# Changing a Minibinder Against RNA 2',3'-Cyclic Phosphodiesterase

## The starting design and how it sat

The target was an RNA 2',3'-cyclic phosphodiesterase from Planctomycetota, and the binder was a 64-residue helical minibinder. Every structure, contact and outcome below was computed by a model; none was measured in an experiment.

Target sequence: MEKLRAFVAVEIDQGIKKRLVDLQEVLKGVECGVKWVEVENIHITLKFLGYIDEANLSAVKDIVKIAITGVSPFCIEFKGVGAFPRPERPRVLTVTVKDTSGSLSRINARLEEEFFGKLGIEKEDRRYSSHLTLGRIKFAKNVTPLVRLMARHSADDFGVERVESVVLMQSQLSPEGPIYTQLEKFYLG

Starting binder sequence: SKLEEAFDFFENNIEDIVKFYQKYPEVDKKWPKIEKNDELLEKYVKKAYKDYGLEEELEEKFGL

Structure prediction before any mutation:
Amino acid sequence: MEKLRAFVAVEIDQGIKKRLVDLQEVLKGVECGVKWVEVENIHITLKFLGYIDEANLSAVKDIVKIAITGVSPFCIEFKGVGAFPRPERPRVLTVTVKDTSGSLSRINARLEEEFFGKLGIEKEDRRYSSHLTLGRIKFAKNVTPLVRLMARHSADDFGVERVESVVLMQSQLSPEGPIYTQLEKFYLG
Amino acid sequence: SKLEEAFDFFENNIEDIVKFYQKYPEVDKKWPKIEKNDELLEKYVKKAYKDYGLEEELEEKFGL
Repeated sequence: MEKLRAFVAVEIDQGIKKRLVDLQEVLKGVECGVKWVEVENIHITLKFLGYIDEANLSAVKDIVKIAITGVSPFCIEFKGVGAFPRPERPRVLTVTVKDTSGSLSRINARLEEEFFGKLGIEKEDRRYSSHLTLGRIKFAKNVTPLVRLMARHSADDFGVERVESVVLMQSQLSPEGPIYTQLEKFYLG
Repeated sequence: SKLEEAFDFFENNIEDIVKFYQKYPEVDKKWPKIEKNDELLEKYVKKAYKDYGLEEELEEKFGL
């Protein structure tokens, strides 16, 4: 049985990606134990689907179309550098995504309901929270100076993106990290 | 150890690692204790792989 590992996501505008890479380069000035997310992998996840049966791929695409029905293009703001779970003991370095329209959460909620109802894909039990990952702490080296440098950037503004589409992505595991392939792009409006 | 390798592989490959830490905030809070205790580390490695549908990969790649 052929299976695909998939997720639904929003792509990041190239101009914003350039600013995010510039930030990564600044933070790399601290010699620390961070694995930085490759620029081609930077994204916002709407819903992780897990392994889906390839025979269901058409149904998966139809569900995504349903979930975005009636959603107009909307703007999201990338502002603020943070860390999860907290700045003084970071595990994951993030950029805050602000969506005053609520469209990311609305699309997520529809994806949760439709995928569960039609394909039995379990719903996430926590409230949706949009975020963008820049890097992951692998070991505690120079974490204090990294945290101090990040604090200088806590209010950085990376710009605004007009979201006009969502994408269905295939994820393939590798020792070097995931390899993402776009399966289909779905336009809002 | 194989447990440490398995967790590194998980962290490197997961599409939304923040979601995992939001679901299991104790993993971060208690990480120094967890990483030194094979039983605790195994517990959370298995939870991570199960939550992301990777049980077969855990067994095949790491024998766990």

Enzymes of this family carry two His-x-Thr motifs in the active site, here His43 to Thr45 and His131 to Thr133, and the binder sat over both.

Helix 1 of the binder lay along a basic edge of the target. Its Asp8 formed a salt bridge with target Lys138 and its Glu11 one with target Arg91, while Phe9 and Asn13 rested against target Leu173. In the loop that followed, binder Glu15 reached target Arg5, Phe7, Phe48, Ser171 and Tyr180, and binder Asp16 hydrogen-bonded to target His131. Helix 2 supplied Ile17, Val18 and Tyr21, which covered target Phe84 and Val92. Binder Asp28 and Trp31 on helix 3, Tyr52 on helix 4, and Leu54 and Glu57 on helix 5 completed the contact surface.

## E57R

This mutation exchanged the acidic Glu57 on helix 5 for a basic arginine. E57R was predicted to leave affinity for the target about as it was, so the parent stayed unchanged.

Glu57 had hydrogen-bonded to target Tyr51 and touched target Leu173. Arg57 kept only the Leu173 contact, while binder Leu54 gained one with the same residue. The Tyr51 hydrogen bond was probably not essential, since losing it cost nothing visible.

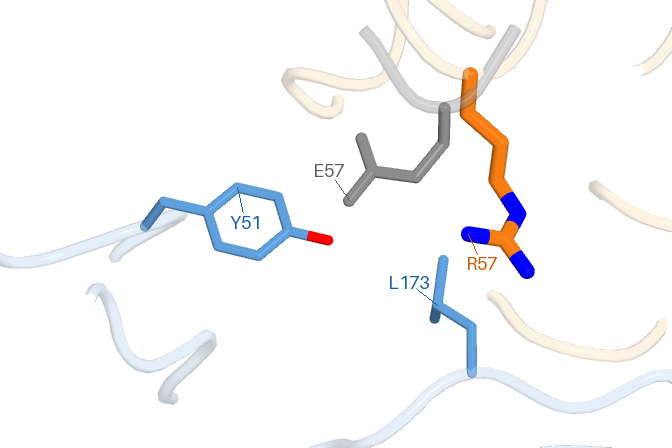
Close-up of E57R with target residues Tyr51 and Leu173, the old side chain in gray, the new one in orange and the target in blue. Only one of the repeated predictions is pictured each time, with dashes for its possible hydrogen bonds; the text goes by what most predictions agree on, which may be fewer bonds.

## E11R+Y52M

Here Glu11 on helix 1 became arginine and Tyr52 on helix 4 became methionine. Scoring E11R+Y52M suggested poorer binding to the target, and the parent was kept.

Glu11 had paired with target Arg91. Arg11 lost that salt bridge and instead sat against target Lys138, hydrogen-bonding to its backbone. Met52 still touched target Phe48, but the backbone hydrogen bond from position 52 to target Arg5 was gone. Binder Asp16 also lost its contacts with target Thr45 and His131. A positive charge on this basic edge was a likely handicap, though the pair cannot be separated.

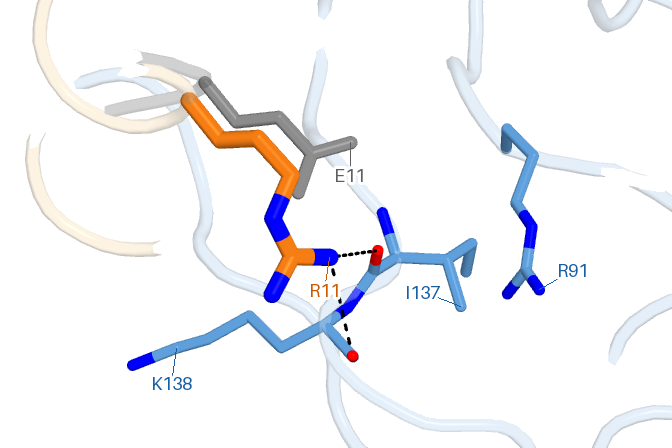
Close-up of E11R with target residues Arg91, Ile137 and Lys138.

## Q22K

Gln22, on helix 2, was replaced by lysine. With Q22K tried, binding to the target held roughly steady, per the model, and the parent did not change.

Gln22 had touched target Phe84 and Arg126 and made a backbone hydrogen bond to Arg126. Lys22 kept only Phe84, as might be expected of a positive side chain near an arginine. Elsewhere, binder Lys19 gained a salt bridge with target Glu124, and binder Asp8 gained one with target Arg136. These may have offset the loss.

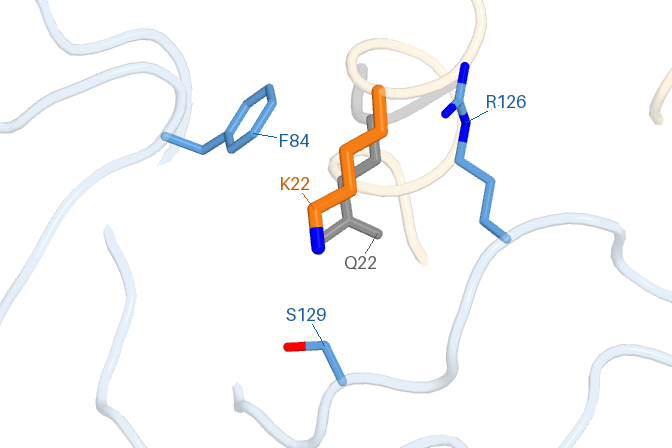
Close-up of Q22K with target residues Phe84, Arg126 and Ser129.

## D16N

Asp16, in the loop between helices 1 and 2, became asparagine, a residue of nearly the same size but without the charge. Under D16N, predicted binding to the target was far worse, and the parent stood.

Asp16 had rested against target Thr45 and hydrogen-bonded to target His131. The model did not place the mutant reliably, so its contacts cannot be compared. Because the two side chains are so alike in size, the lost negative charge is the likeliest cause.

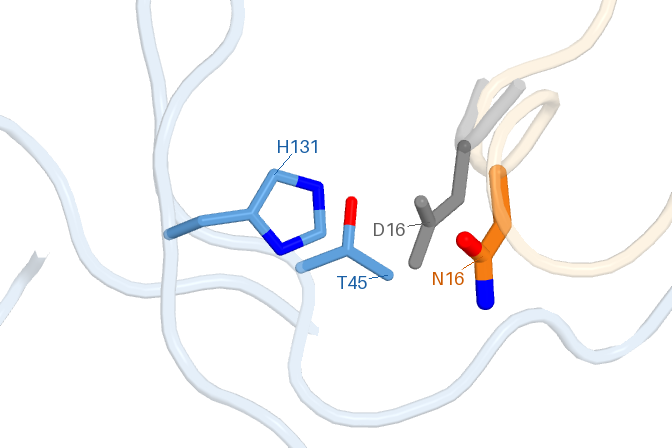
Close-up of D16N with target residues Thr45 and His131.

## D16E+P32A

This mutant lengthened the acid at loop position 16 to glutamate and trimmed Pro32, on helix 3, to alanine. D16E+P32A was predicted to be a poorer binder than the parent, which was retained.

Glu16 held on to target Thr45, now with a hydrogen bond, but lost target His131. Neighbouring Glu15 lost its salt bridge with target Arg5 and its backbone hydrogen bond to target His43. Pro32 had made only slight contact with target Arg89, and Ala32 made none that lasted. The longer acid kept its charge but perhaps not the right reach, although P32A may have contributed.

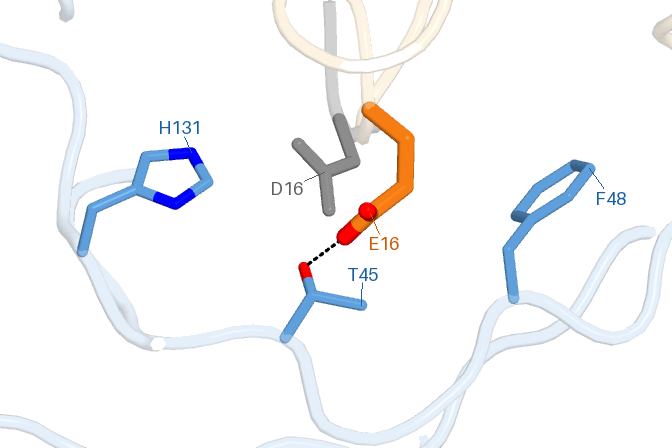
Close-up of D16E with target residues Thr45, Phe48 and His131.

## N12W+K23D

Asn12 on helix 1 became the much larger tryptophan, and Lys23 on helix 2 became aspartate. Had N12W+K23D gone ahead, the parent would still have been by far the better binder, by prediction, so it remained in place.

Asn12 had rested against target Lys35, and Lys23 had lain only loosely near target Glu124, Asp125 and Arg126. The mutant's own placement was not reliable, so its contacts explain nothing directly. Tryptophan's bulk may have been too much for position 12, but K23D could equally have done harm.

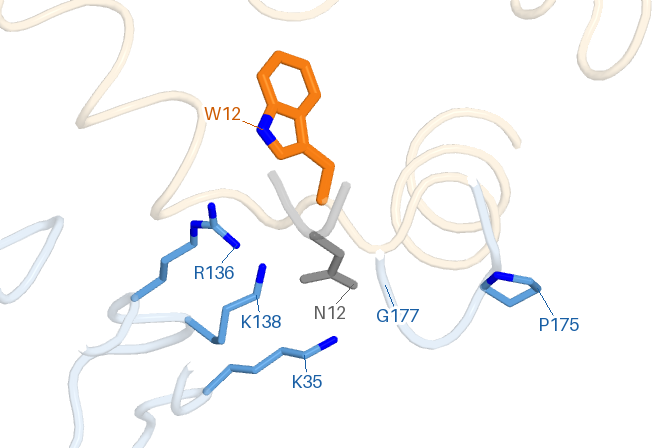
Close-up of N12W, laid onto the earlier design's pose, with target residues Lys35, Arg136, Lys138, Pro175 and Gly177.

## E42K

Glu42, on helix 4, was changed to lysine, reversing its charge. E42K was predicted to improve affinity for the target, and the mutant became the new parent.

Neither Glu42 nor Lys42 held a steady contact with the target. The visible change was at binder Asp8, which gained a salt bridge and a backbone hydrogen bond with target Arg136. How a distant mutation would produce that is not clear from the contacts.

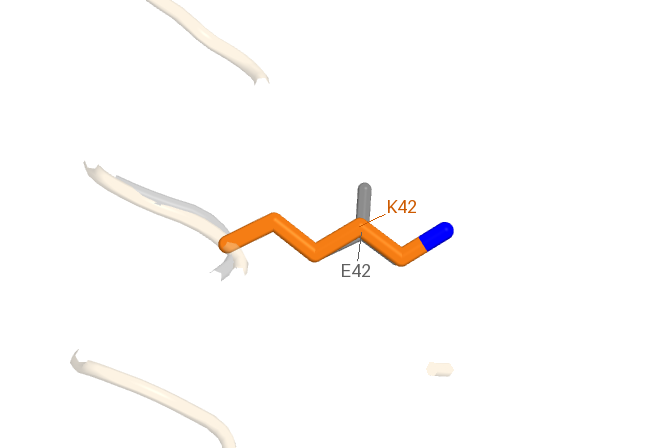
Close-up of E42K, where no target residue is close enough to be drawn.

## E11L+N12D

Two neighbours on helix 1 changed: Glu11 to leucine and Asn12 to aspartate. Scoring E11L+N12D suggested better binding to the target, and both mutations were carried forward.

In this parent, Glu11 had formed salt bridges with target Arg91 and Arg136. Leu11 gave those up but still lay against Arg136. Asn12 had hydrogen-bonded to the backbone of target Pro175; Asp12 instead formed a salt bridge with Arg136 and touched target Lys35. The acid at position 12 plausibly made up for the one lost at 11, but the two mutations were never tested apart. Some contacts were lost elsewhere, including the hydrogen bond from binder Tyr21 to Arg91.

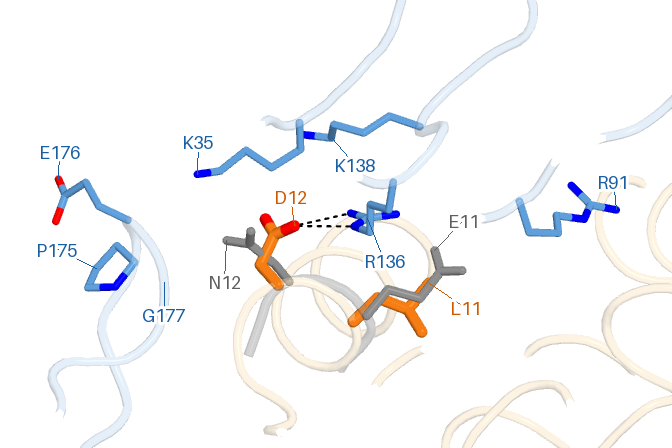
Close-up of N12D and E11L with target residues Lys35, Arg91, Arg136, Lys138, Pro175, Glu176 and Gly177.

## I17L+D28K

Ile17, at the start of helix 2, became leucine, and Asp28, on helix 3, became lysine. With I17L+D28K tried, binding to the target dropped, per the model, and the parent was kept.

Leu17 touched the same target residues as Ile17 had, Val92 and Arg136. Asp28 had formed salt bridges with target Arg86, Arg89 and Arg91; Lys28 lost all three and kept its contact with target Pro85. Placing a positive charge among three arginines is the likelier problem, though I17L cannot be cleared.

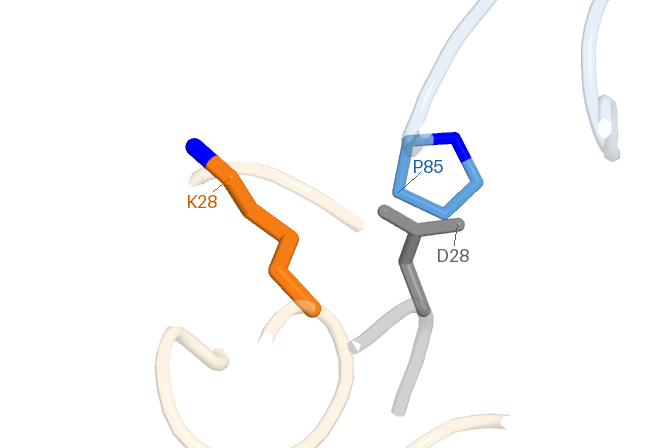
Close-up of D28K, the old binder laid onto the new pose, with target residue Pro85.

## D8L

Asp8, near the start of helix 1, became leucine. Under D8L, predicted binding to the target was worse, and the parent carried on.

Asp8 had made a salt bridge and a backbone hydrogen bond with target Arg136. Leu8 settled against target Lys138 and Phe139 instead, and binder Asp12 lost its contacts with Arg136 and target Lys35. A greasy side chain probably could not replace an acid beside so many basic residues.

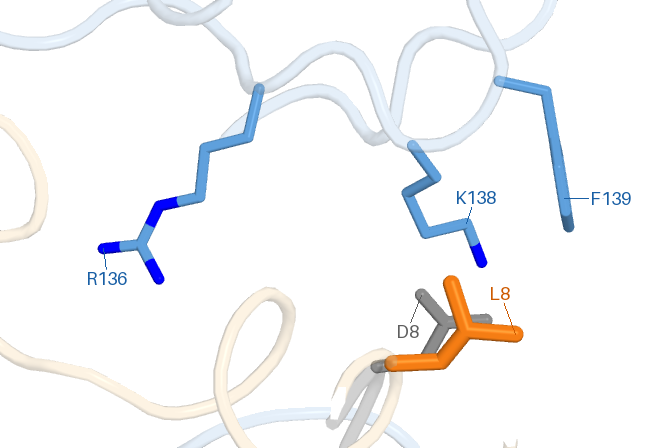
Close-up of D8L with target residues Arg136, Lys138 and Phe139.

## D8S+E15I

Both acids here gave way to uncharged residues: Asp8 to serine on helix 1 and Glu15 to isoleucine in the loop. D8S+E15I was predicted to be a poorer binder than the parent, which stayed.

Ser8 hydrogen-bonded to target Lys138 but lost the salt bridge with target Arg136. Ile15 still touched target Phe7, Phe48, Ser171 and Tyr180, yet lost the salt bridge with target Arg5 and the hydrogen bonds to target His43, Thr45 and Ser171. The loss of two negative charges is a reasonable explanation, with no way to divide it between them.

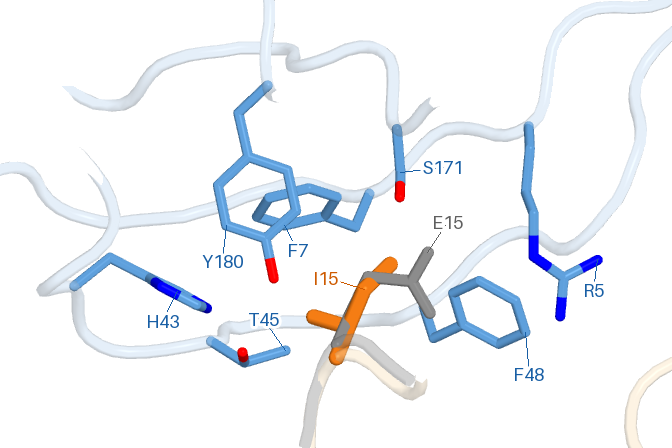
Close-up of E15I with target residues Arg5, Phe7, His43, Thr45, Phe48, Ser171 and Tyr180.

## V18A

Val18, on helix 2, was cut back to alanine. Had V18A gone ahead, the parent would have been by far the better binder, by prediction, and so it was kept.

Val18 had rested against target Phe84, Val92 and His131. Ala18 still touched Phe84 and His131 but no longer Val92, and binder Asp8 lost its contacts with target Arg136. The smaller side chain likely left the hydrophobic patch poorly filled.

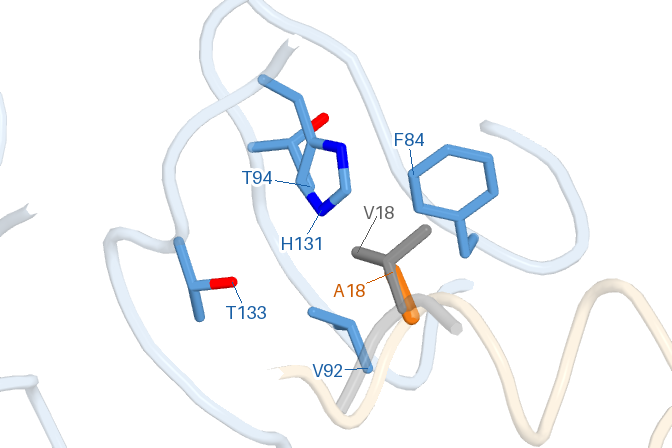
Close-up of V18A with target residues Phe84, Val92, Thr94, His131 and Thr133.

## I17P+K33E

Ile17, at the start of helix 2, became proline, and Lys33, on helix 3, became glutamate. I17P+K33E was predicted to improve affinity for the target, and this mutant became the parent.

Pro17 kept target Val92 and exchanged target Arg136 for Thr133. Position 33 had no steady contact before or after. Binder Asp8 gained a salt bridge with target Lys138, but binder Glu15 lost its salt bridge with target Arg5. With gains and losses this mixed, the contacts do not really explain the result, and neither mutation can claim it.

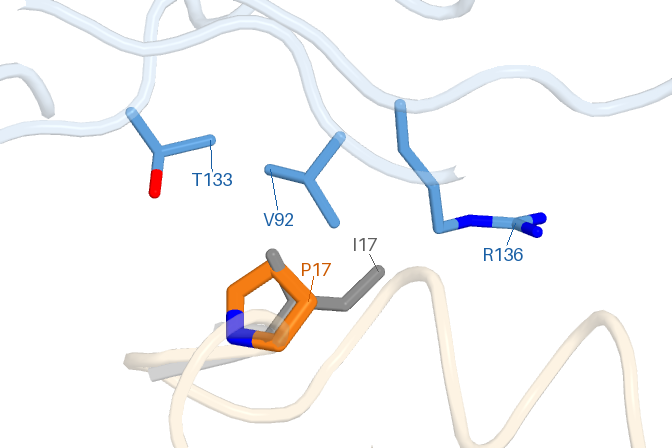
Close-up of I17P with target residues Val92, Thr133 and Arg136.

## L11I+E15F

Leu11 on helix 1 became isoleucine, and Glu15 in the loop became phenylalanine. Scoring L11I+E15F suggested much poorer binding to the target, and the parent was retained.

Ile11 still lay against target Arg136. Phe15 kept target Phe48 but lost Phe7 and Thr45, while binder Asp12 lost its salt bridge with target Lys138, and binder Tyr52 and Leu54 lost their contacts with target Arg5. A large aromatic ring may have fitted badly at position 15, though L11I was not tested alone.

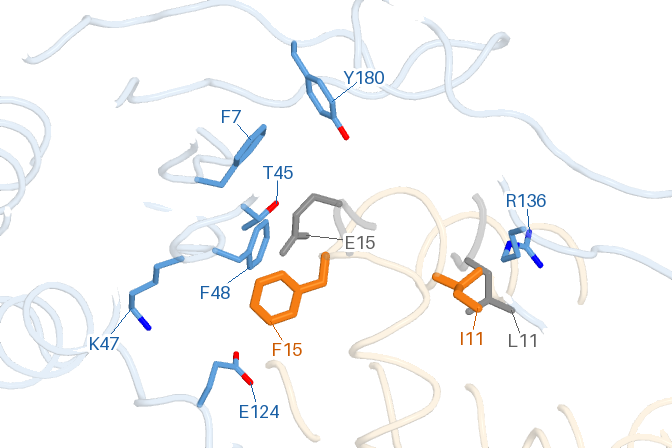
Close-up of E15F and L11I with target residues Phe7, Thr45, Lys47, Phe48, Glu124, Arg136 and Tyr180.

## P17Q+Y21N

On helix 2, Pro17 became glutamine and Tyr21 became asparagine. With P17Q+Y21N tried, binding to the target dropped sharply, per the model, and the parent held its place.

Gln17 kept target Val92 and exchanged Thr133 for Arg136. Tyr21 had covered target Phe84, Arg91 and Val92; Asn21 made only slight contact with Arg91. Binder Trp31 also lost Arg91. Swapping an aromatic ring for a small polar group probably did much of the damage, but P17Q may have added to it.

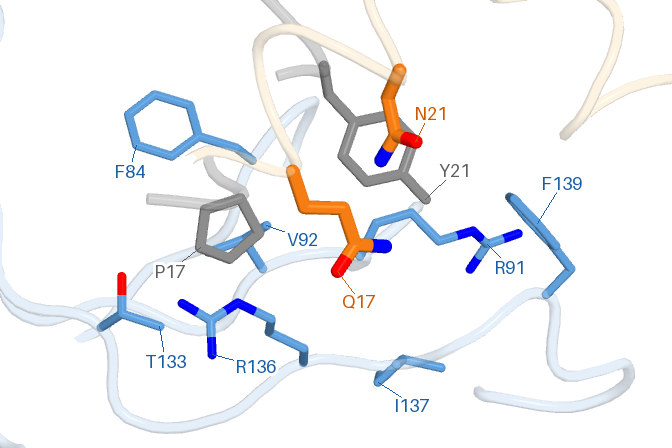
Close-up of P17Q and Y21N with target residues Phe84, Arg91, Val92, Thr133, Arg136, Ile137 and Phe139.

## The best design

The overall best was the parent carrying E42K, E11L, N12D, I17P and K33E. It was predicted to bind far better than the starting design, and the model was confident of its interface.

Final binder sequence: SKLEEAFDFFLDNIEDPVKFYQKYPEVDKKWPEIEKNDELLKKYVKKAYKDYGLEEELEEKFGL

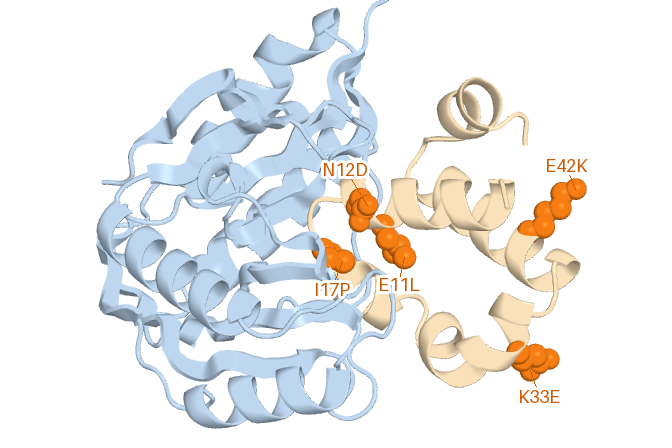
The whole final complex, with the target in pale blue, the binder in pale orange and the side chains that differ from the start as orange spheres.

## What this target wants from a binder

The predictions favor acids facing the target's basic edge. Asp8 and Asp12 on helix 1 paired with target Arg136 and Lys138, and Asp28 on helix 3 with target Arg86, Arg89 and Arg91. The evidence is firmest at position 8, where leucine alone did worse; those for positions 12 and 28 came from paired mutations. Leucine was accepted at position 11 alongside Asp12, whereas arginine there belonged to a poorer pair.

In the loop, aspartate at position 16 looks close to required: asparagine alone was far worse, and glutamate did worse alongside P32A. Glutamate at 15 also seems worth keeping, since isoleucine and phenylalanine both appeared in weaker mutants, each with a companion.

Helix 2 needs to fill the hydrophobic patch of target Phe84 and Val92. Valine at 18 is well supported, and an aromatic at 21 is probably needed. Proline suited position 17 in the best design, though its own share is unknown. Positions 22 and 57 look tolerant, as single changes there altered little.

The things to avoid, then, are added positive charge near the target's arginines, smaller side chains over the hydrophobic patch, and the loss of the acids at 8 and 16. The gain from E42K is a reminder that residues outside the interface can matter too, even when the contacts do not show why.